Q: The target is a flagellar basal-body/hook protein C-terminal domain-containing protein from Alphaproteobacteria.

Target sequence: MALERVLTTAVSGLKANAKKAQVSATNIVNQNTAGYKAVQVQTVSRNAGTFAGSNGKGSGVVAELVAGSQAVDVALEFTRLIEAEAAYKANAAVIRTSEEIQRKAVNLIA

Starting minibinder sequence: MSFEELRKEARELIKEIKEEFRSIRKALIALYKREKERAKENGGSPESTKKVRIIYFVARFFRSLIESI

Co-folded model of the target and the binder:
């Protein structure tokens, strides 16, 4: 169902961007830790399936952690935080909208 | 999986994300306080002062994330 697919995609994006924000914050706070290398995050387009860690096929994104070989670039990490925040908020708005559409549809039938 | 079960799982995941973000923000505030004290010990050097401001800004981002859901 289209609404189910929209919700699944938005929640996968929320989770992925939450992870990206967490990783960037970790990189920033460890910038002066001896030997620390920035952890990279790749957003991979794949089937999100269920939210409970299913690896199904379809629309959605997953954040994958990649061990880095570079020192922390704080300016880059702030850019990634800002991007993750914007994407997170966009997905949160989609989730709120899909729940509102569902409530209206149920009320119309009832 | 029914749409109602999907909605319930989504709501639970959002709650878990909020709790994780609150924990991260709490840790960042604790780090901010420690680094602020270290900056005083270093005479307020530009590098130590910049680190303190960076930690504060990161904590603000997590507050914004928590409030958006």
């Amino acid at each position: 169902m289209a609404l189910e697919r929209v919700l699944t995609t938005a929640v996968s994006g929320l989770k992925a961007n939450a992870k990206k924000a967490q990783v960037s914050a970790t990189n920033i706070v460890n910038q002066n830790t001896a030997g620390y290398k920035a952890v990279q995050v790749q957003t991979v387009s794949r089937n999100a399936g269920t939210f409970a860690g299913s690896n199904g096929k379809g629309s959605g994104v997953v954040a994958e952690l990649v061990a880095g070989s570079q020192a922390v670039d704080v300016a880059l990490e702030f850019t990634r935080l800002i991007e993750a925040e914007a994407a997170y908020k966009a997905n949160a708005a989609v989730i709120r909208t899909s729940e509102e559409i569902q409530r209206k549809a149920v009320n119309l039938i009832a | 999986m029914s749409f109602e079960e999907l909605r319930k799982e989504a709501r639970e995941l959002i709650k878990e994300i909020k709790e994780e973000f609150r924990s991260i923000r709490k840790a960042l505030i604790a780090l901010y306080k420690r680094e602020k004290e270290r900056a005083k010990e270093n005479g307020g050097s530009p590098e130590s002062t910049k680190k303190v401001r960076i930690i504060y800004f990161v904590a603000r981002f997590f507050r914004s994330l928590i409030e958006s859901i």

A: Nothing here is measured in a lab: every structure and every effect on binding is a computer prediction.

Q: How does I24V affect the predicted thermodynamic favourability of binding?

A: It is essentially unaffected, so the starting design remains the reference. I24, in the binder's first helix, rests against target Q22, and the shorter valine loses that contact. Binder F21 and F62 now reach Q22, which may compensate.

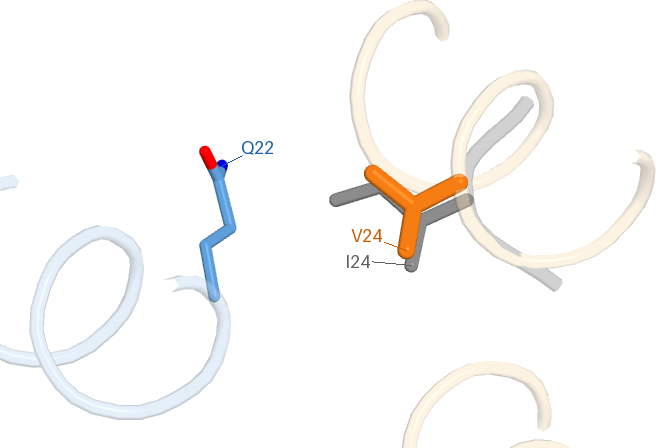
I24V beside target Q22, with the old side chain in gray, the new one in orange and target residues in blue. Each close-up shows one of several predicted models, with close polar atoms joined by dashes; only those that persist from model to model count as bonds in the text.

Q: What verdict would you give A10L/I69L?

A: Unfavourable; predicted binding goes down, and neither change is kept. In the first helix, A10 only grazes the target, whereas leucine presses against target L7, F51, I95 and E99. At the binder's tail, L69 keeps isoleucine's contacts with target Y88 and A92 and adds L14. However, binder F3 loses target L3, E4 and L7, and binder R11 ends up near the similarly positive target R103. Extra bulk may unseat the first helix, though neither change can be blamed individually.

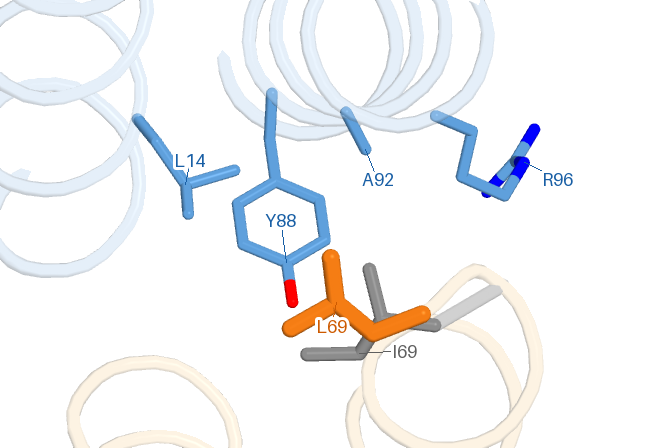
I69L with target L14, Y88, A92 and R96.

Q: Is L6F expected to be enhancing, neutral or detrimental for affinity?

A: Neutral, and it is not adopted. L6, early in the first helix, lies against target E4, L7 and F51. Phenylalanine keeps all three and adds T8, so there seems to be room for a ring but little reward for it.

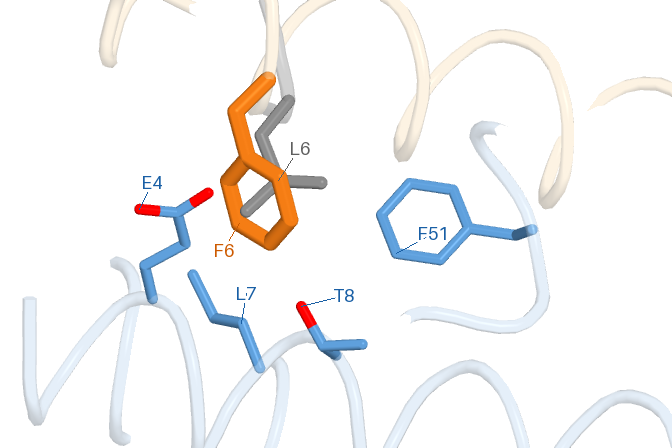
L6F with target E4, L7, T8 and F51.

Q: Up, down or flat: predicted binding after I24L/L65I?

A: Sharply down, so the reference stands. Binder I24 normally meets target Q22, while L65, in the second helix, sits against target E85 and Y88. The variant has no reliable modelled placement, so its contacts cannot be read. Both changes preserve size and greasiness while moving a branch, which suggests that shape matters at one or both positions.

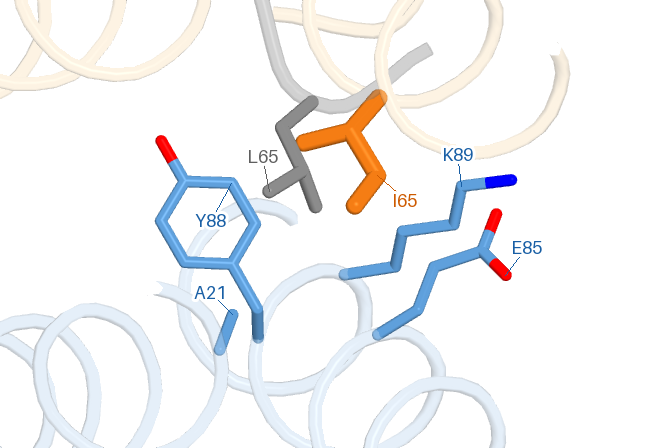
L65I with target A21, E85, Y88 and K89.

Q: For L6N, in which direction does modelled binding move?

A: In neither, and leucine stays. The polar asparagine only brushes target E4, L7 and T8, and the salt bridge from binder R7 to target E99 disappears. With both a ring and a small amide tolerated, position 6 appears forgiving.

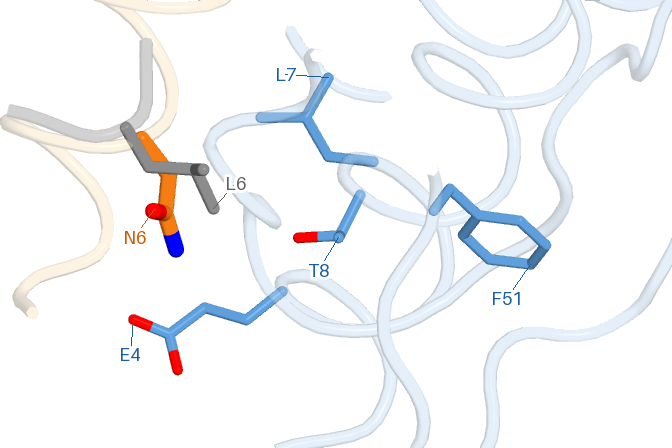
L6N with target E4, L7, T8 and F51.

Q: What does I14E do to the computed favourability of binding?

A: It goes up, and this variant becomes the reference. Binder I14, midway along the first helix, leans on target I95, while glutamate makes only glancing contact with target L14 and I95. That alone does not explain a gain. Elsewhere, binder F3 picks up target S98 and E99, and binder R7 shifts its packing from target Q102 to E99, so the helix may be settling into a better position.

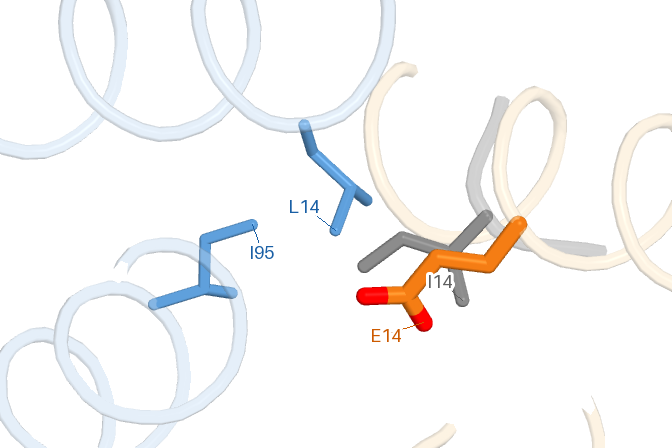
I14E with target L14 and I95.

Q: What is the verdict on L65H/S68R?

A: Unfavourable; expected binding falls, and both are dropped. In the second helix, H65 retains leucine's packing on target E85 and Y88, adds K89 and hydrogen-bonds to E85. S68 lightly touches target Y88, K89 and A92, but arginine finds no lasting partner. Binder V58 also loses target A25. A positive charge near target K89 could be unwelcome, or histidine could fit poorly; the pair cannot separate these possibilities.

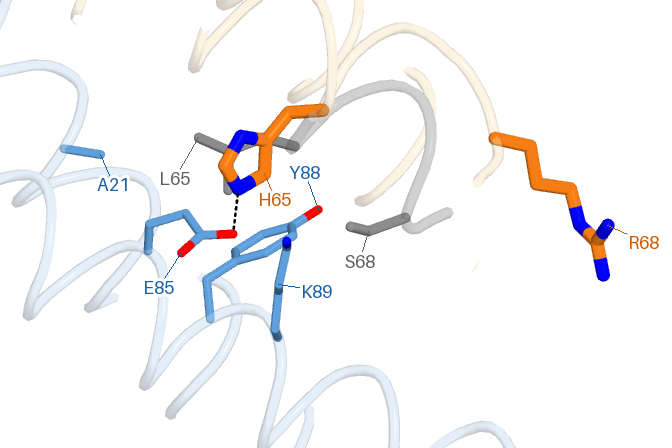
L65H/S68R with target A21, E85, Y88 and K89.

Q: How would you classify the predicted effect of I55A on affinity?

A: Neutral, so the reference is unchanged. Neither isoleucine nor alanine at this second-helix position holds a stable contact with the target, and trimming the side chain presumably removes nothing the interface needs.

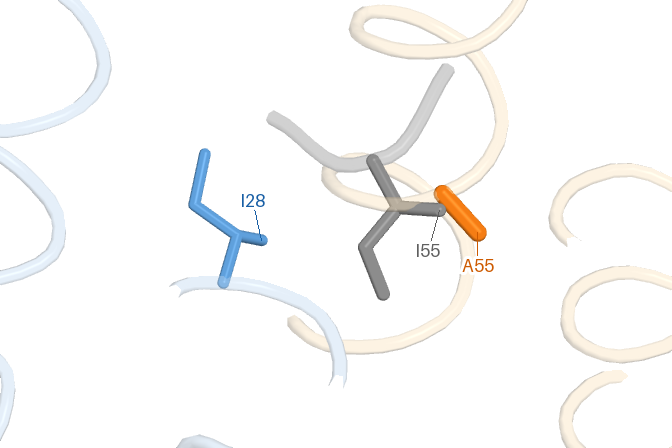
I55A near target I28.

Q: Is modelled binding up, down or flat after F61P?

A: Down by a wide margin, and the change is discarded. Binder F61 lays its ring across target L81, I82 and E85. With proline, no trustworthy complex emerges. Proline removes that broad surface and lacks the backbone NH a helix needs, so lost packing and a distorted second helix are both plausible causes.

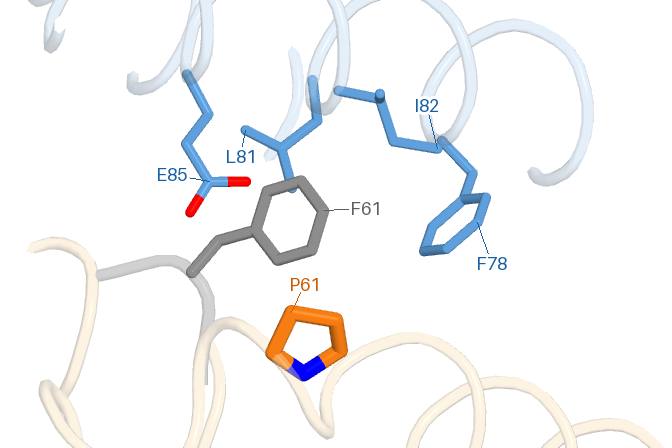
F61P laid onto the earlier design's pose, with target F78, L81, I82 and E85.

Q: Which way does predicted binding go with L65Q?

A: Steeply downward, so leucine stays. Binder L65 packs against target E85 and Y88, whereas glutamine merely skims E85 and K89 and leaves Y88 behind. Binder V58 again loses target A25, while binder A27, L28 and L31 gain contacts around target I28 and V29, suggesting a shifted pose. This lone change shows that position 65 matters, probably because leucine's nonpolar shape fits snugly against the tyrosine.

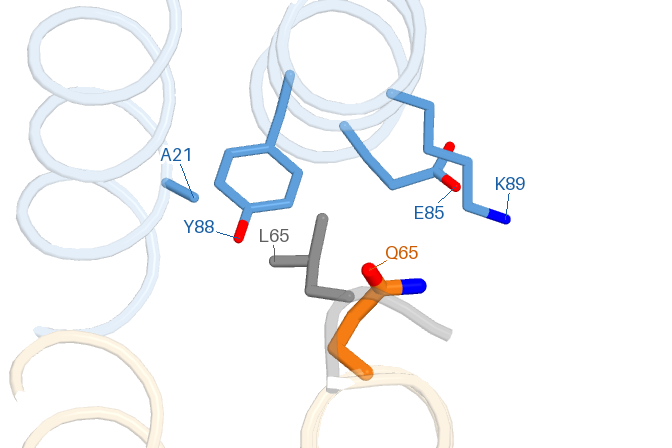
L65Q with target A21, E85, Y88 and K89.

Q: How is the predicted favourability of binding affected by L6I/I17L?

A: It rises, and both changes join I14E in the reference. At this stage binder L6 contacts only target E4, and isoleucine adds L7. Farther along the first helix, L17 keeps isoleucine's contacts with target L14 and A18 but gives up Y88, which binder S68 now packs against. Binder F62 moves from target A21 to Q22. Different branching may suit these largely nonpolar surfaces, but the credit belongs to the pair.

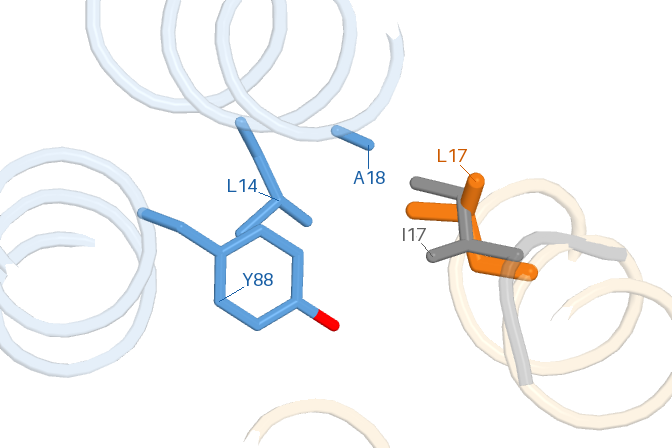
I17L with target L14, A18 and Y88.

Q: What verdict does M1H get?

A: Neutral; computed binding is flat, and methionine stays. At the binder's very tip, either residue only brushes target E4, so this position probably contributes little.

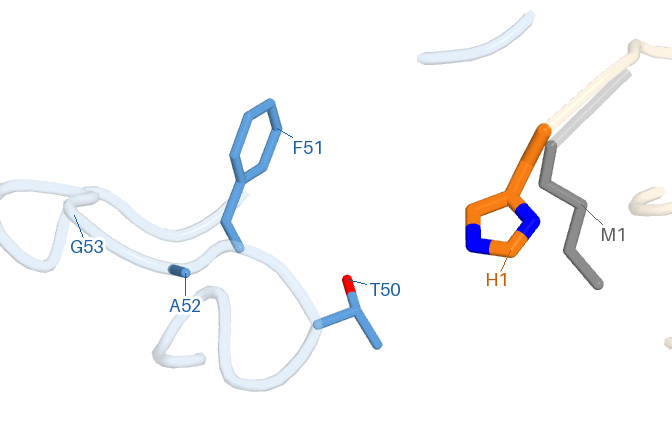
M1H with target T50, F51, A52 and G53.

Q: Enhancing, neutral or detrimental: what is the prediction for S68A?

A: Neutral, and it is not carried forward. Near the end of the second helix, S68 touches target Y88 and has a backbone hydrogen bond with target R96. Alanine lacks that bond but sits against Y88 and K89. Either small residue seems adequate.

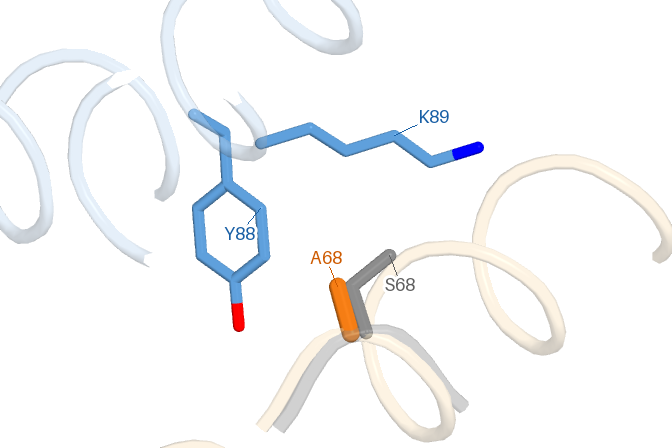
S68A with target Y88 and K89.

Q: Up, down or flat for expected binding after F57Y?

A: Flat, so the reference holds. Binder F57, in the second helix, meets target F78 ring to ring. Tyrosine makes looser contact, and its hydroxyl finds no bonding partner on the target. The looser fit seems to cost little.

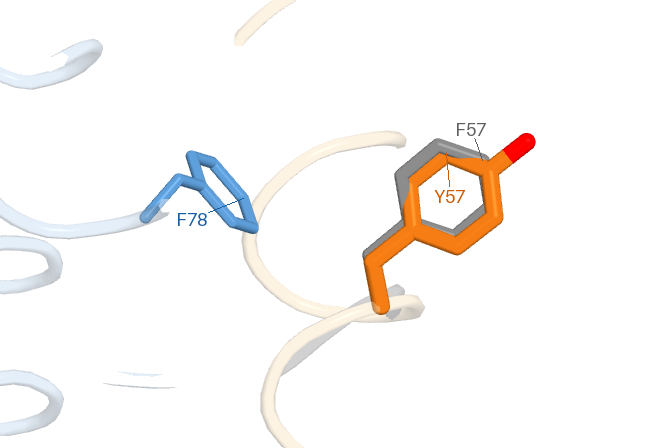
F57Y beside target F78.

Q: In which direction does E14D/L65M move predicted binding?

A: Far downward, and neither is kept. The shorter aspartate trades glutamate's light contacts with target L14 and I95 for a faint one with Y88. M65 still packs on target E85 and Y88 and adds A21, but leucine's backbone hydrogen bond with Y88 is gone. Binder F3 and R7 also lose the packing around target S98 and E99 that came with I14E. Aspartate is a poorer helix former and methionine is more flexible than leucine, so either could be responsible.

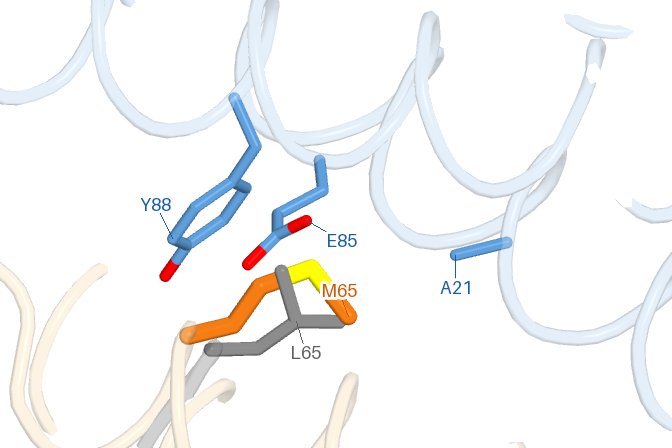
L65M with target A21, E85 and Y88.

Q: What happens to the modelled favourability of binding with V58L?

A: It goes up, and the change enters the reference. In the second helix, V58 touches target A25, I28 and F78, while leucine keeps only A25. Binder F61 loses target I82, and binder S64 and L65 lose their contacts with target E85. Meanwhile, binder L13 gains target V11 and L14, and binder E20 packs against target Q22. The local contacts do not explain the improvement; leucine's greater helix preference or closer seating of the first helix might.

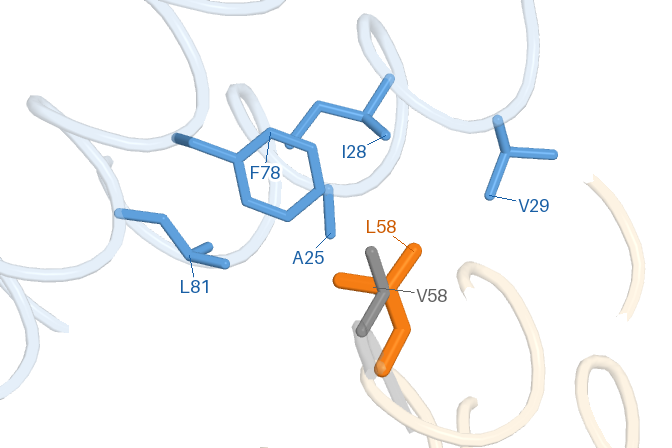
V58L with target A25, I28, V29, F78 and L81.

Q: Which design is best overall?

A: The one carrying L6I/I14E/I17L/V58L. It is predicted to bind far better than the starting design, with a confidently modelled interface.

Final sequence: MSFEEIRKEARELEKELKEEFRSIRKALIALYKREKERAKENGGSPESTKKVRIIYFLARFFRSLIESI

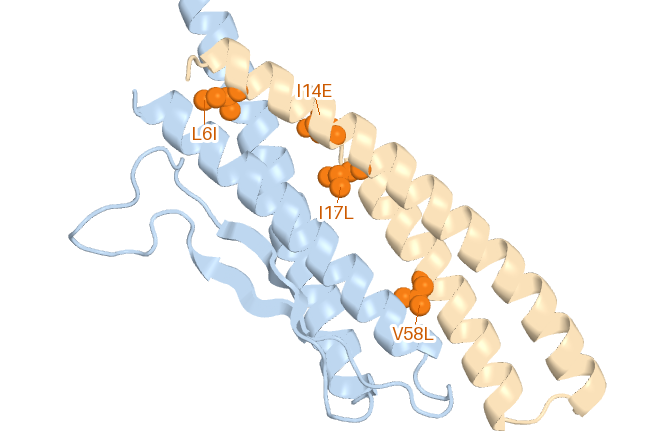
The final complex, with the target in pale blue, the binder in pale orange and side chains that differ from the start as orange spheres.

Q: What does this target want from a binder?

A: The predictions favour two helices laying mostly nonpolar side chains along the target's helices. On the binder's first helix, F3 and I6 cover the area around target E4 and L7, L13 and L17 cover target V11, L14 and A18, and F21 reaches target Q22 and Y88. On the second, L58 and F62 meet target A25, F61 spans target A21, L81 and E85, and L65 sits against Y88. Polar links accompany this packing: binder R11 to target E99, binder E20 to target Q22, and binder S64 to target K89. Many of these positions are never varied, so their roles rest on the modelled contacts alone.

The clearest preferences on the binder are glutamate over isoleucine at 14, leucine over valine at 58, phenylalanine over proline at 61, and leucine at 65. Isoleucine at 6 and leucine at 17 are favoured as a pair. Positions 1, 6, 55 and 57 tolerate the single changes tried, as do 24 with valine and 68 with alanine.

The predictions argue against proline within the second helix and against replacing L65: every variant that does so fares worse, although only glutamine is tried alone. They also discourage adding bulk just to gain contacts, since a side chain that touches more of the target can accompany weaker predicted binding, and one that touches less can improve it.